Interviewer: A glutamate on one helix of the target meets all three binding loops of our starting nanobody. The target is a thiamine-binding protein domain-containing protein from Bacteroidota.

Its sequence is: MDKTVNIALQILPSSHSVHPYALVDKAIEVIAASGLRYKVTPFETVMEGSYDKIMEVIKQAQEACYEAGAESLMTYVKIQTSRENVSIEDKMEKYE

The nanobody starts as: QVQLVESGGGMVQPGGSLRLSCAASGFTFSSHAMSWVRRAPGKGPEWVSSILSDGSYTLYADSVKGRFTISRDNAKNTLYLQMNSLKPEDTALYYCAKVDIPPYVLDGDWGQGTQVTVSS

How do the two fit together?

Designer: The structures are models, and every effect on binding is a prediction drawn from them, not a measurement. That glutamate is the target's E29, numbering sequentially along each chain, with no antibody scheme. The binder's loops, CDR1 to CDR3, gather around its helix, and CDR2 also reaches a second helix carrying the target's Q60 and E63. Each round mutates the incumbent, the best design so far.

Interviewer: What does V to Y at position 99 do to binding?

Designer: It weakens predicted binding. V99, in CDR3, rests against the target's A32 and A33, while the tyrosine variant cannot be placed reliably. Alanines let a partner come close to the helix, so there may be too little room for a ring.

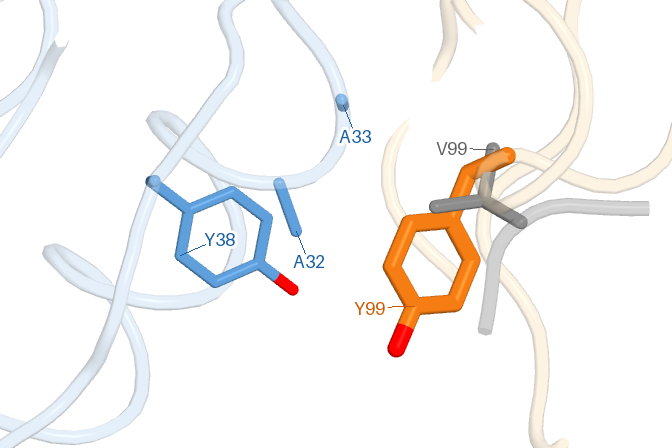
V to Y at position 99, with the old side chain in gray, the new one in orange and the target's A32, A33 and Y38 in blue. Only one of the repeated predictions is pictured each time, with dashes for its possible hydrogen bonds; some don't hold up in repeat predictions, and the text doesn't count them.

Interviewer: Is binding lost with D to Y at position 54?

Designer: Yes, predicted binding declines sharply. D54 in CDR2 forms a salt bridge with the target's K26. The variant has no dependable placement, but a bulky, neutral tyrosine cannot supply that charge pairing, which probably contributes.

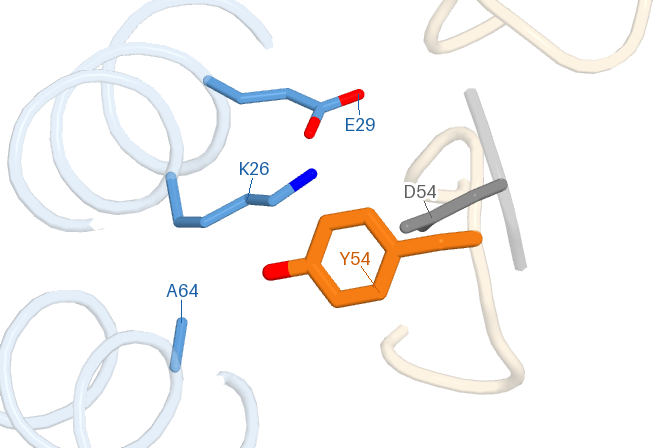
D to Y at position 54, with the target's K26, E29 and A64.

Interviewer: Could Y to I at position 57 weaken the interaction with the target?

Designer: Yes, it is expected to weaken it. Y57 in CDR2 lies across the target's Q60, E63 and A64 and hydrogen bonds to E63. Where isoleucine would sit is uncertain, but it lacks both the broad face and the polar group that seem to suit this helix.

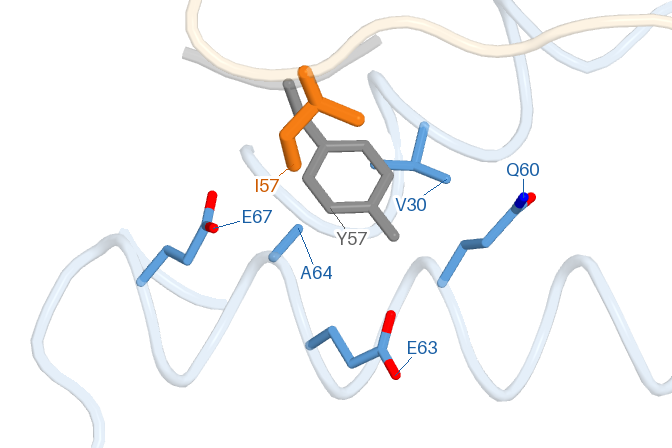
Y to I at position 57, with the target's V30, Q60, E63, A64 and E67.

Interviewer: Does Y to P at position 104 retain, exceed or fall short of the incumbent's binding?

Designer: It far exceeds it in the predictions, and becomes the incumbent. Neither residue at this CDR3 position keeps a consistent contact with the target, so contacts don't explain the gain. Proline restricts the backbone and may favor a loop shape suited to binding.

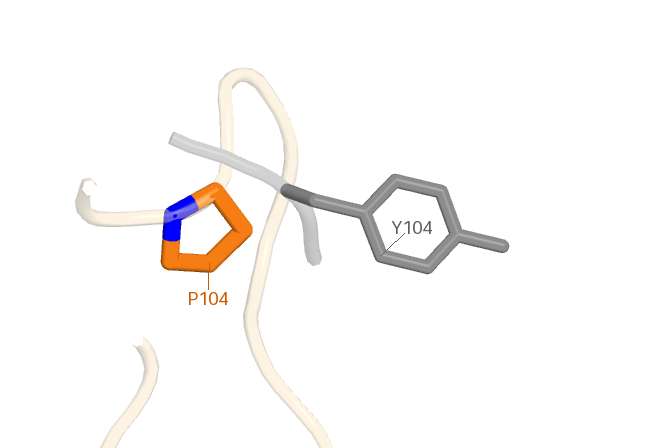
Y to P at position 104, with no target residue near enough to draw.

Interviewer: How does predicted affinity change with D to E at position 107?

Designer: Predicted affinity holds steady, and the incumbent keeps D107. The mutation lengthens a CDR3 side chain while preserving its charge, and neither version stays in touch with the target here. A hydrogen bond appears between the binder's S56 and the target's K26, without evident benefit.

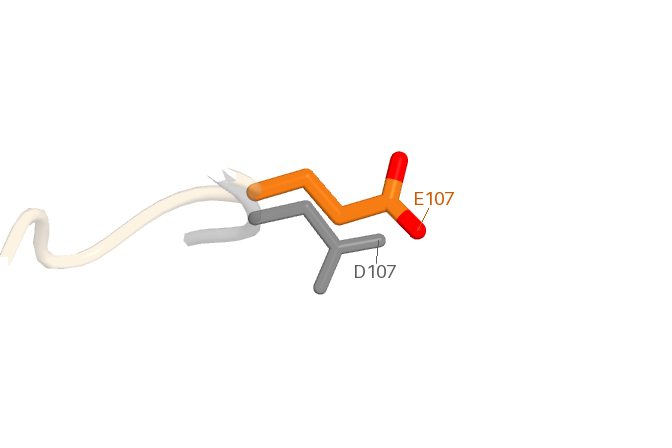
D to E at position 107, with no target residue near enough to draw.

Interviewer: What does S to I at position 50 do to binding?

Designer: It greatly weakens predicted binding. S50 in CDR2 sits against the target's A33 and hydrogen bonds to its backbone. The variant gives no trustworthy arrangement. Isoleucine removes the hydroxyl and adds bulk where the chains are probably too close to accept it.

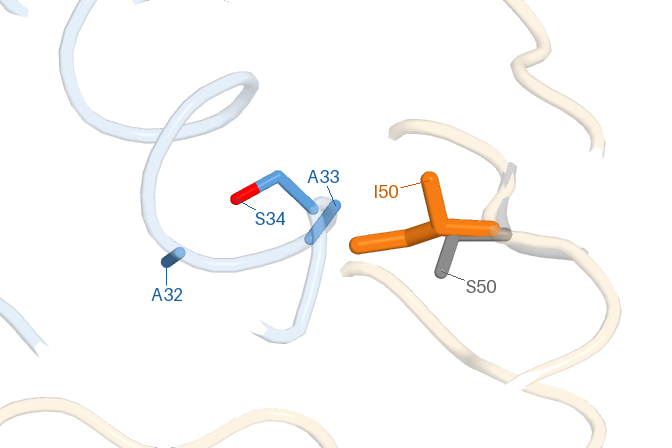
S to I at position 50, overlaid on the earlier design's pose, with the target's A32, A33 and S34.

Interviewer: Is binding lost with Y to W at position 57?

Designer: No, predicted binding improves, and W57 joins P104 in the incumbent. Tryptophan keeps tyrosine's contacts with the target's E63, A64 and E67, and hydrogen bonds to Q60 instead of E63. Its larger ring plausibly covers the helix better.

Elsewhere, the binder's S56 bonds to the target's K26, and the binder's L59 reaches the target's V30 and A33. The target's E56 loses both a salt bridge with the binder's K65 and a like-charge encounter with the binder's D62.

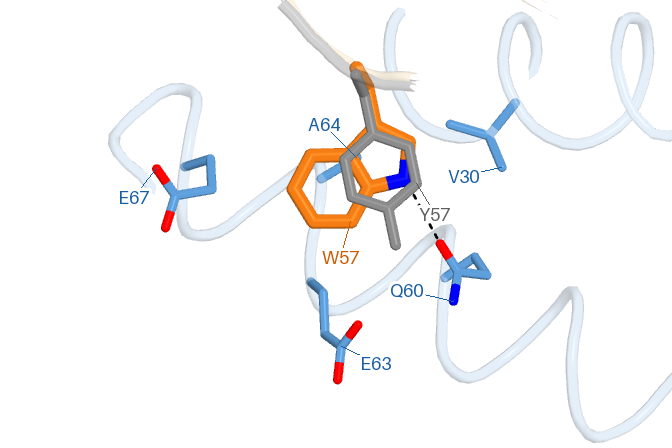
Y to W at position 57, with the target's V30, Q60, E63, A64 and E67.

Interviewer: Could I to L at position 101 weaken the interaction?

Designer: Yes, the prediction is that it does. I101 in CDR3 touches the target's I28, E29 and A32, whereas leucine misses I28. The binder's D100 also loses a backbone hydrogen bond to the target's Y38, although framework residue W47 picks up the target's G35. Isoleucine's branching seems to fit this patch better.

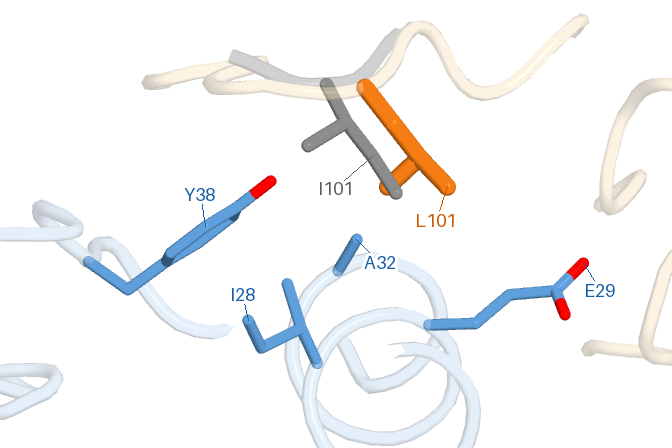
I to L at position 101, with the target's I28, E29, A32 and Y38.

Interviewer: Does L to N at position 52 retain, exceed or fall short of the incumbent's binding?

Designer: Its predicted binding falls far short. L52 in CDR2 nestles against the target's K26, E29 and V30, and the asparagine variant finds no clear placement. Valine and the carbon stems of those charged residues probably make a greasy patch that a short, polar amide suits poorly.

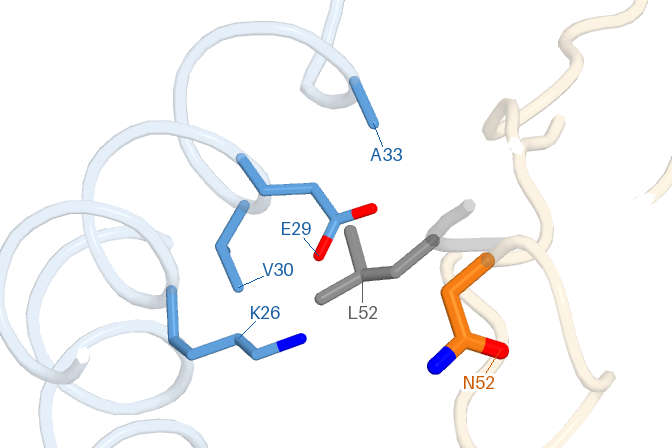
L to N at position 52, with the target's K26, E29, V30 and A33.

Interviewer: Describe the change in predicted affinity with L to S at position 52.

Designer: Predicted affinity falls steeply. Serine maintains none of leucine's contacts. The binder's S53 also loses its hydrogen bonds to the target's E29, and its D54 loses the salt bridge, though W57 now touches the target's E29 and V30. Leucine may help seat its polar neighbors.

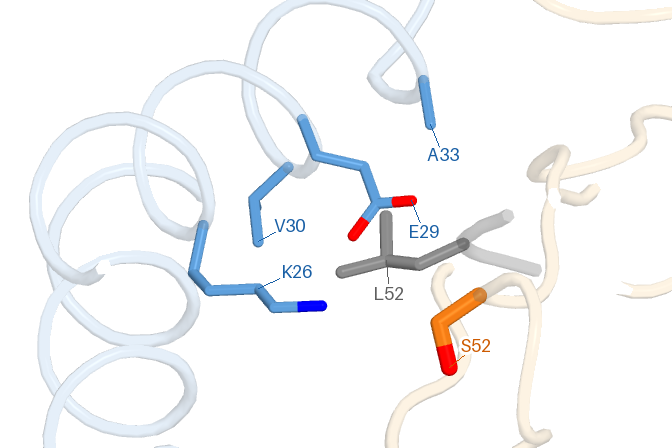
L to S at position 52, with the target's K26, E29, V30 and A33.

Interviewer: What does L to K at position 52 do to binding?

Designer: It weakens modeled binding severely, and leaves the complex's geometry uncertain. Lysine could in principle pair with the target's E29, but it also brings positive charge near the target's K26, onto a patch that apparently prefers leucine's nonpolar tip.

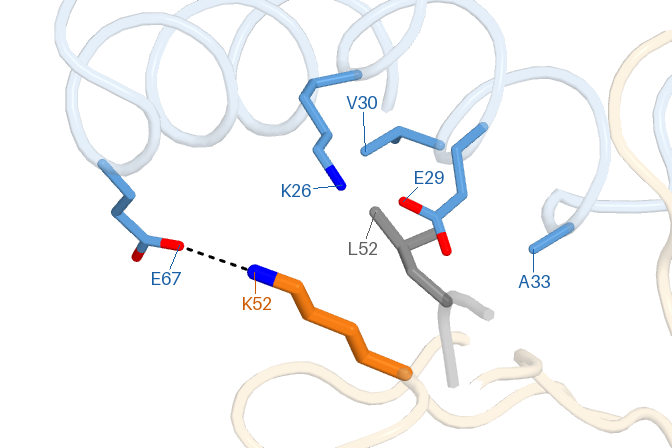
L to K at position 52, with the target's K26, E29, V30, A33 and E67.

Interviewer: Is binding lost with S to W at position 50?

Designer: Yes, computed binding drops heavily, with no convincing fit for the variant. As with isoleucine, the likely trouble is crowding where serine approaches the backbone of the target's A33.

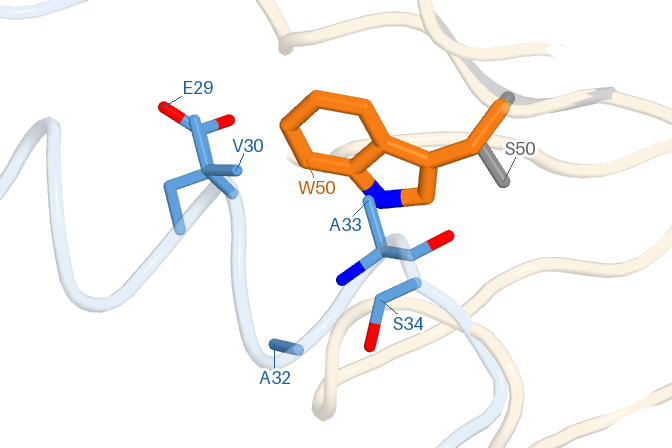
S to W at position 50, overlaid on the earlier design's pose, with the target's E29, V30, A32, A33 and S34.

Interviewer: Could A to R at the binder's position 33 weaken the interaction?

Designer: Yes, it is expected to weaken it greatly. This CDR1 alanine lies against the target's E29, and the arginine variant cannot be positioned with confidence. Opposite charges need room to pair, and a space that fits a methyl group may not offer it.

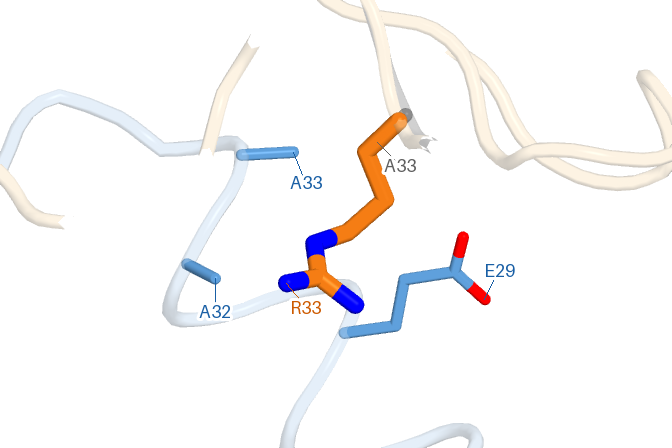
A to R at the binder's position 33, overlaid on the earlier design's pose, with the target's E29, A32 and A33.

Interviewer: Does V to F at position 99 retain, exceed or fall short of the incumbent's binding?

Designer: It falls far short in the predictions. Valine contacts the target's A32 and A33, while phenylalanine only grazes A32. The binder's W57 gains the target's V30, but the binder's A33 leaves the target's E29, and hydrogen bonds from the binder's W47 and D100 disappear. The ring may prop the surfaces apart.

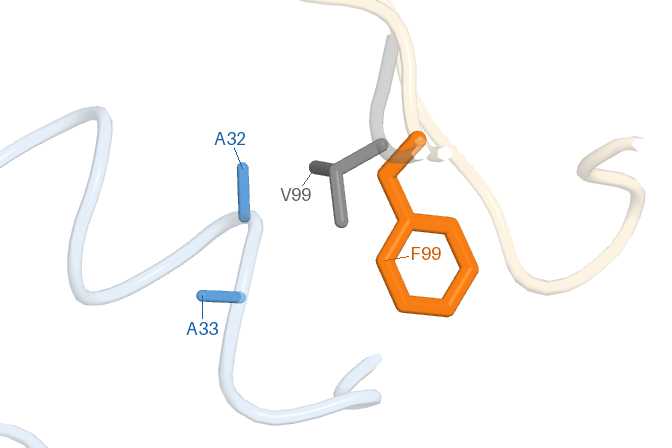
V to F at position 99, with the target's A32 and A33.

Interviewer: How does predicted affinity change with V to L at position 99?

Designer: Predicted affinity falls sharply. Leucine keeps the target's A33 but loses A32. The binder's A33 again parts from the target's E29, and the binder's D100 and P103 lose the target's Y38. Even one extra carbon seems to disturb the surrounding fit.

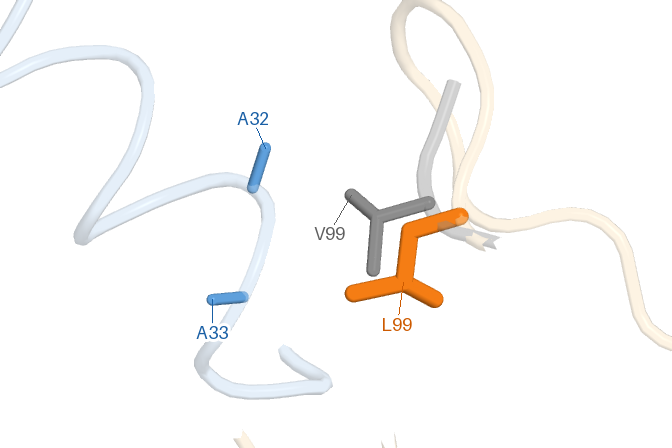
V to L at position 99, with the target's A32 and A33.

Interviewer: What does L to M at position 52 do to binding?

Designer: It weakens predicted binding by a wide margin. Methionine still touches the target's E29 and V30, but no longer K26. That modest change doesn't fully explain the drop, though it suggests that leucine's branched shape matters as well as its hydrophobicity.

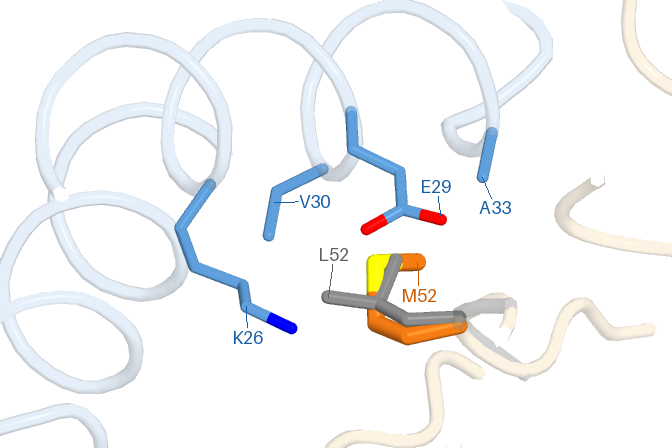
L to M at position 52, with the target's K26, E29, V30 and A33.

Interviewer: Is binding lost with P to K at position 103?

Designer: No, the prediction is a gain, and K103 is carried forward. Proline at this CDR3 position leans on the target's Y38, whereas lysine makes a backbone hydrogen bond to it. The target's R37 now touches the binder's P104 and forms a salt bridge with its D107. In exchange, the binder's L59 loses the target's V30 and A33, and V99 also loses that alanine. Lysine forms no salt bridge itself, so the benefit may come from a rearranged loop.

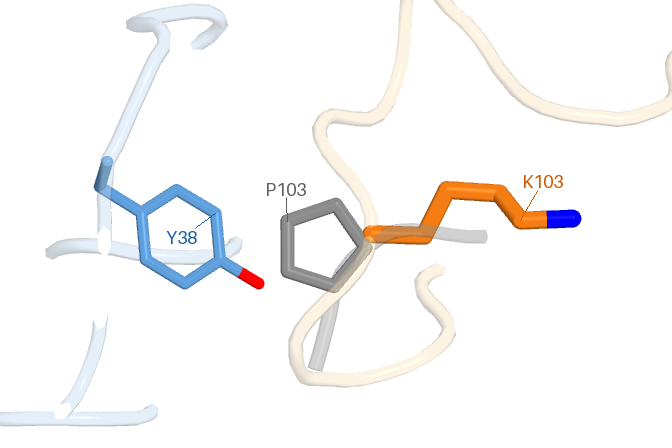
P to K at position 103, with the target's Y38.

Interviewer: Could P to F at position 102 weaken the interaction?

Designer: Yes, weaker binding is predicted. Either residue at this CDR3 position merely brushes the target's Y38. The binder's V99 regains the target's A33 and its D100 bonds to Y38, but its I101 loses the target's I28 and A32. Proline may serve to hold that neighbor in place.

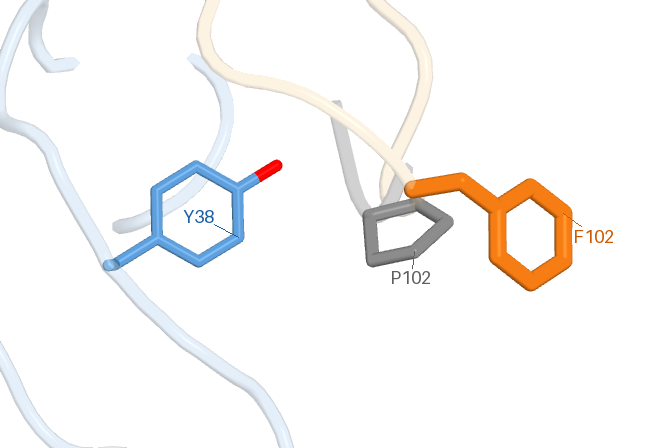
P to F at position 102, with the target's Y38.

Interviewer: Does S to T at position 50 retain, exceed or fall short of the incumbent's binding?

Designer: Its computed binding falls far short. Threonine preserves both the contact with the target's A33 and the hydrogen bond to its backbone, and the binder's W47 gains packing against that alanine. The contacts don't account for the loss, although strain from the extra methyl would agree with the other mutations here.

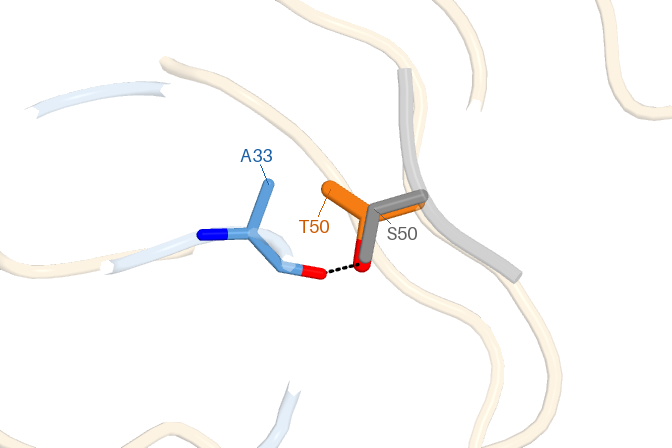
S to T at position 50, with the target's A33.

Interviewer: Which design comes out best overall?

Designer: The one combining Y to W at position 57, P to K at position 103 and Y to P at position 104. Its predicted binding is far better than the starting design's, and its interface is modeled with confidence.

Its sequence is: QVQLVESGGGMVQPGGSLRLSCAASGFTFSSHAMSWVRRAPGKGPEWVSSILSDGSWTLYADSVKGRFTISRDNAKNTLYLQMNSLKPEDTALYYCAKVDIPKPVLDGDWGQGTQVTVSS

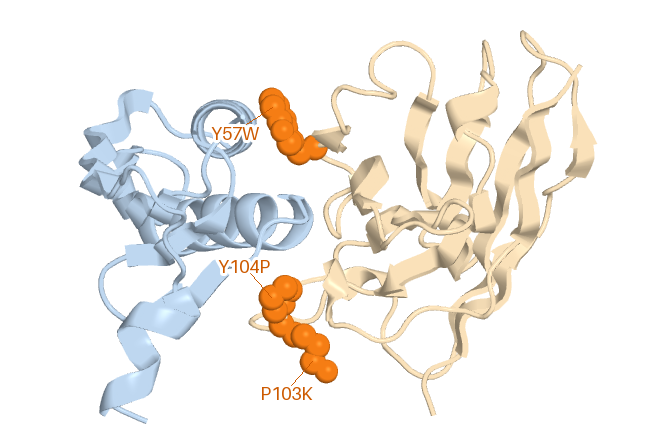
The whole final complex, with the target in pale blue, the binder in pale orange and the changed side chains W57, K103 and P104 as orange spheres.

Interviewer: What does this target want from a binder?

Designer: The predictions favor a close fit against the helix bearing the target's E29 and A33. On the binder, that means small residues at A33 and S50, and particular branched, nonpolar shapes at L52, V99 and I101. Beside them, the binder's S53 hydrogen bonds to the target's E29, and an acidic side chain at position 54 pairs with the target's K26.

For the second helix, they favor a broad aromatic that can hydrogen bond at the binder's position 57, with tryptophan ahead of tyrosine. In CDR3 they favor prolines at 102 and 104 around K103, a loop that reaches the target's R37 and Y38. They argue against adding bulk at the binder's positions 33, 50 and 99, replacing L52, or trading D54 for a neutral ring. Around this close fit, even mutations that look conservative lower predicted binding.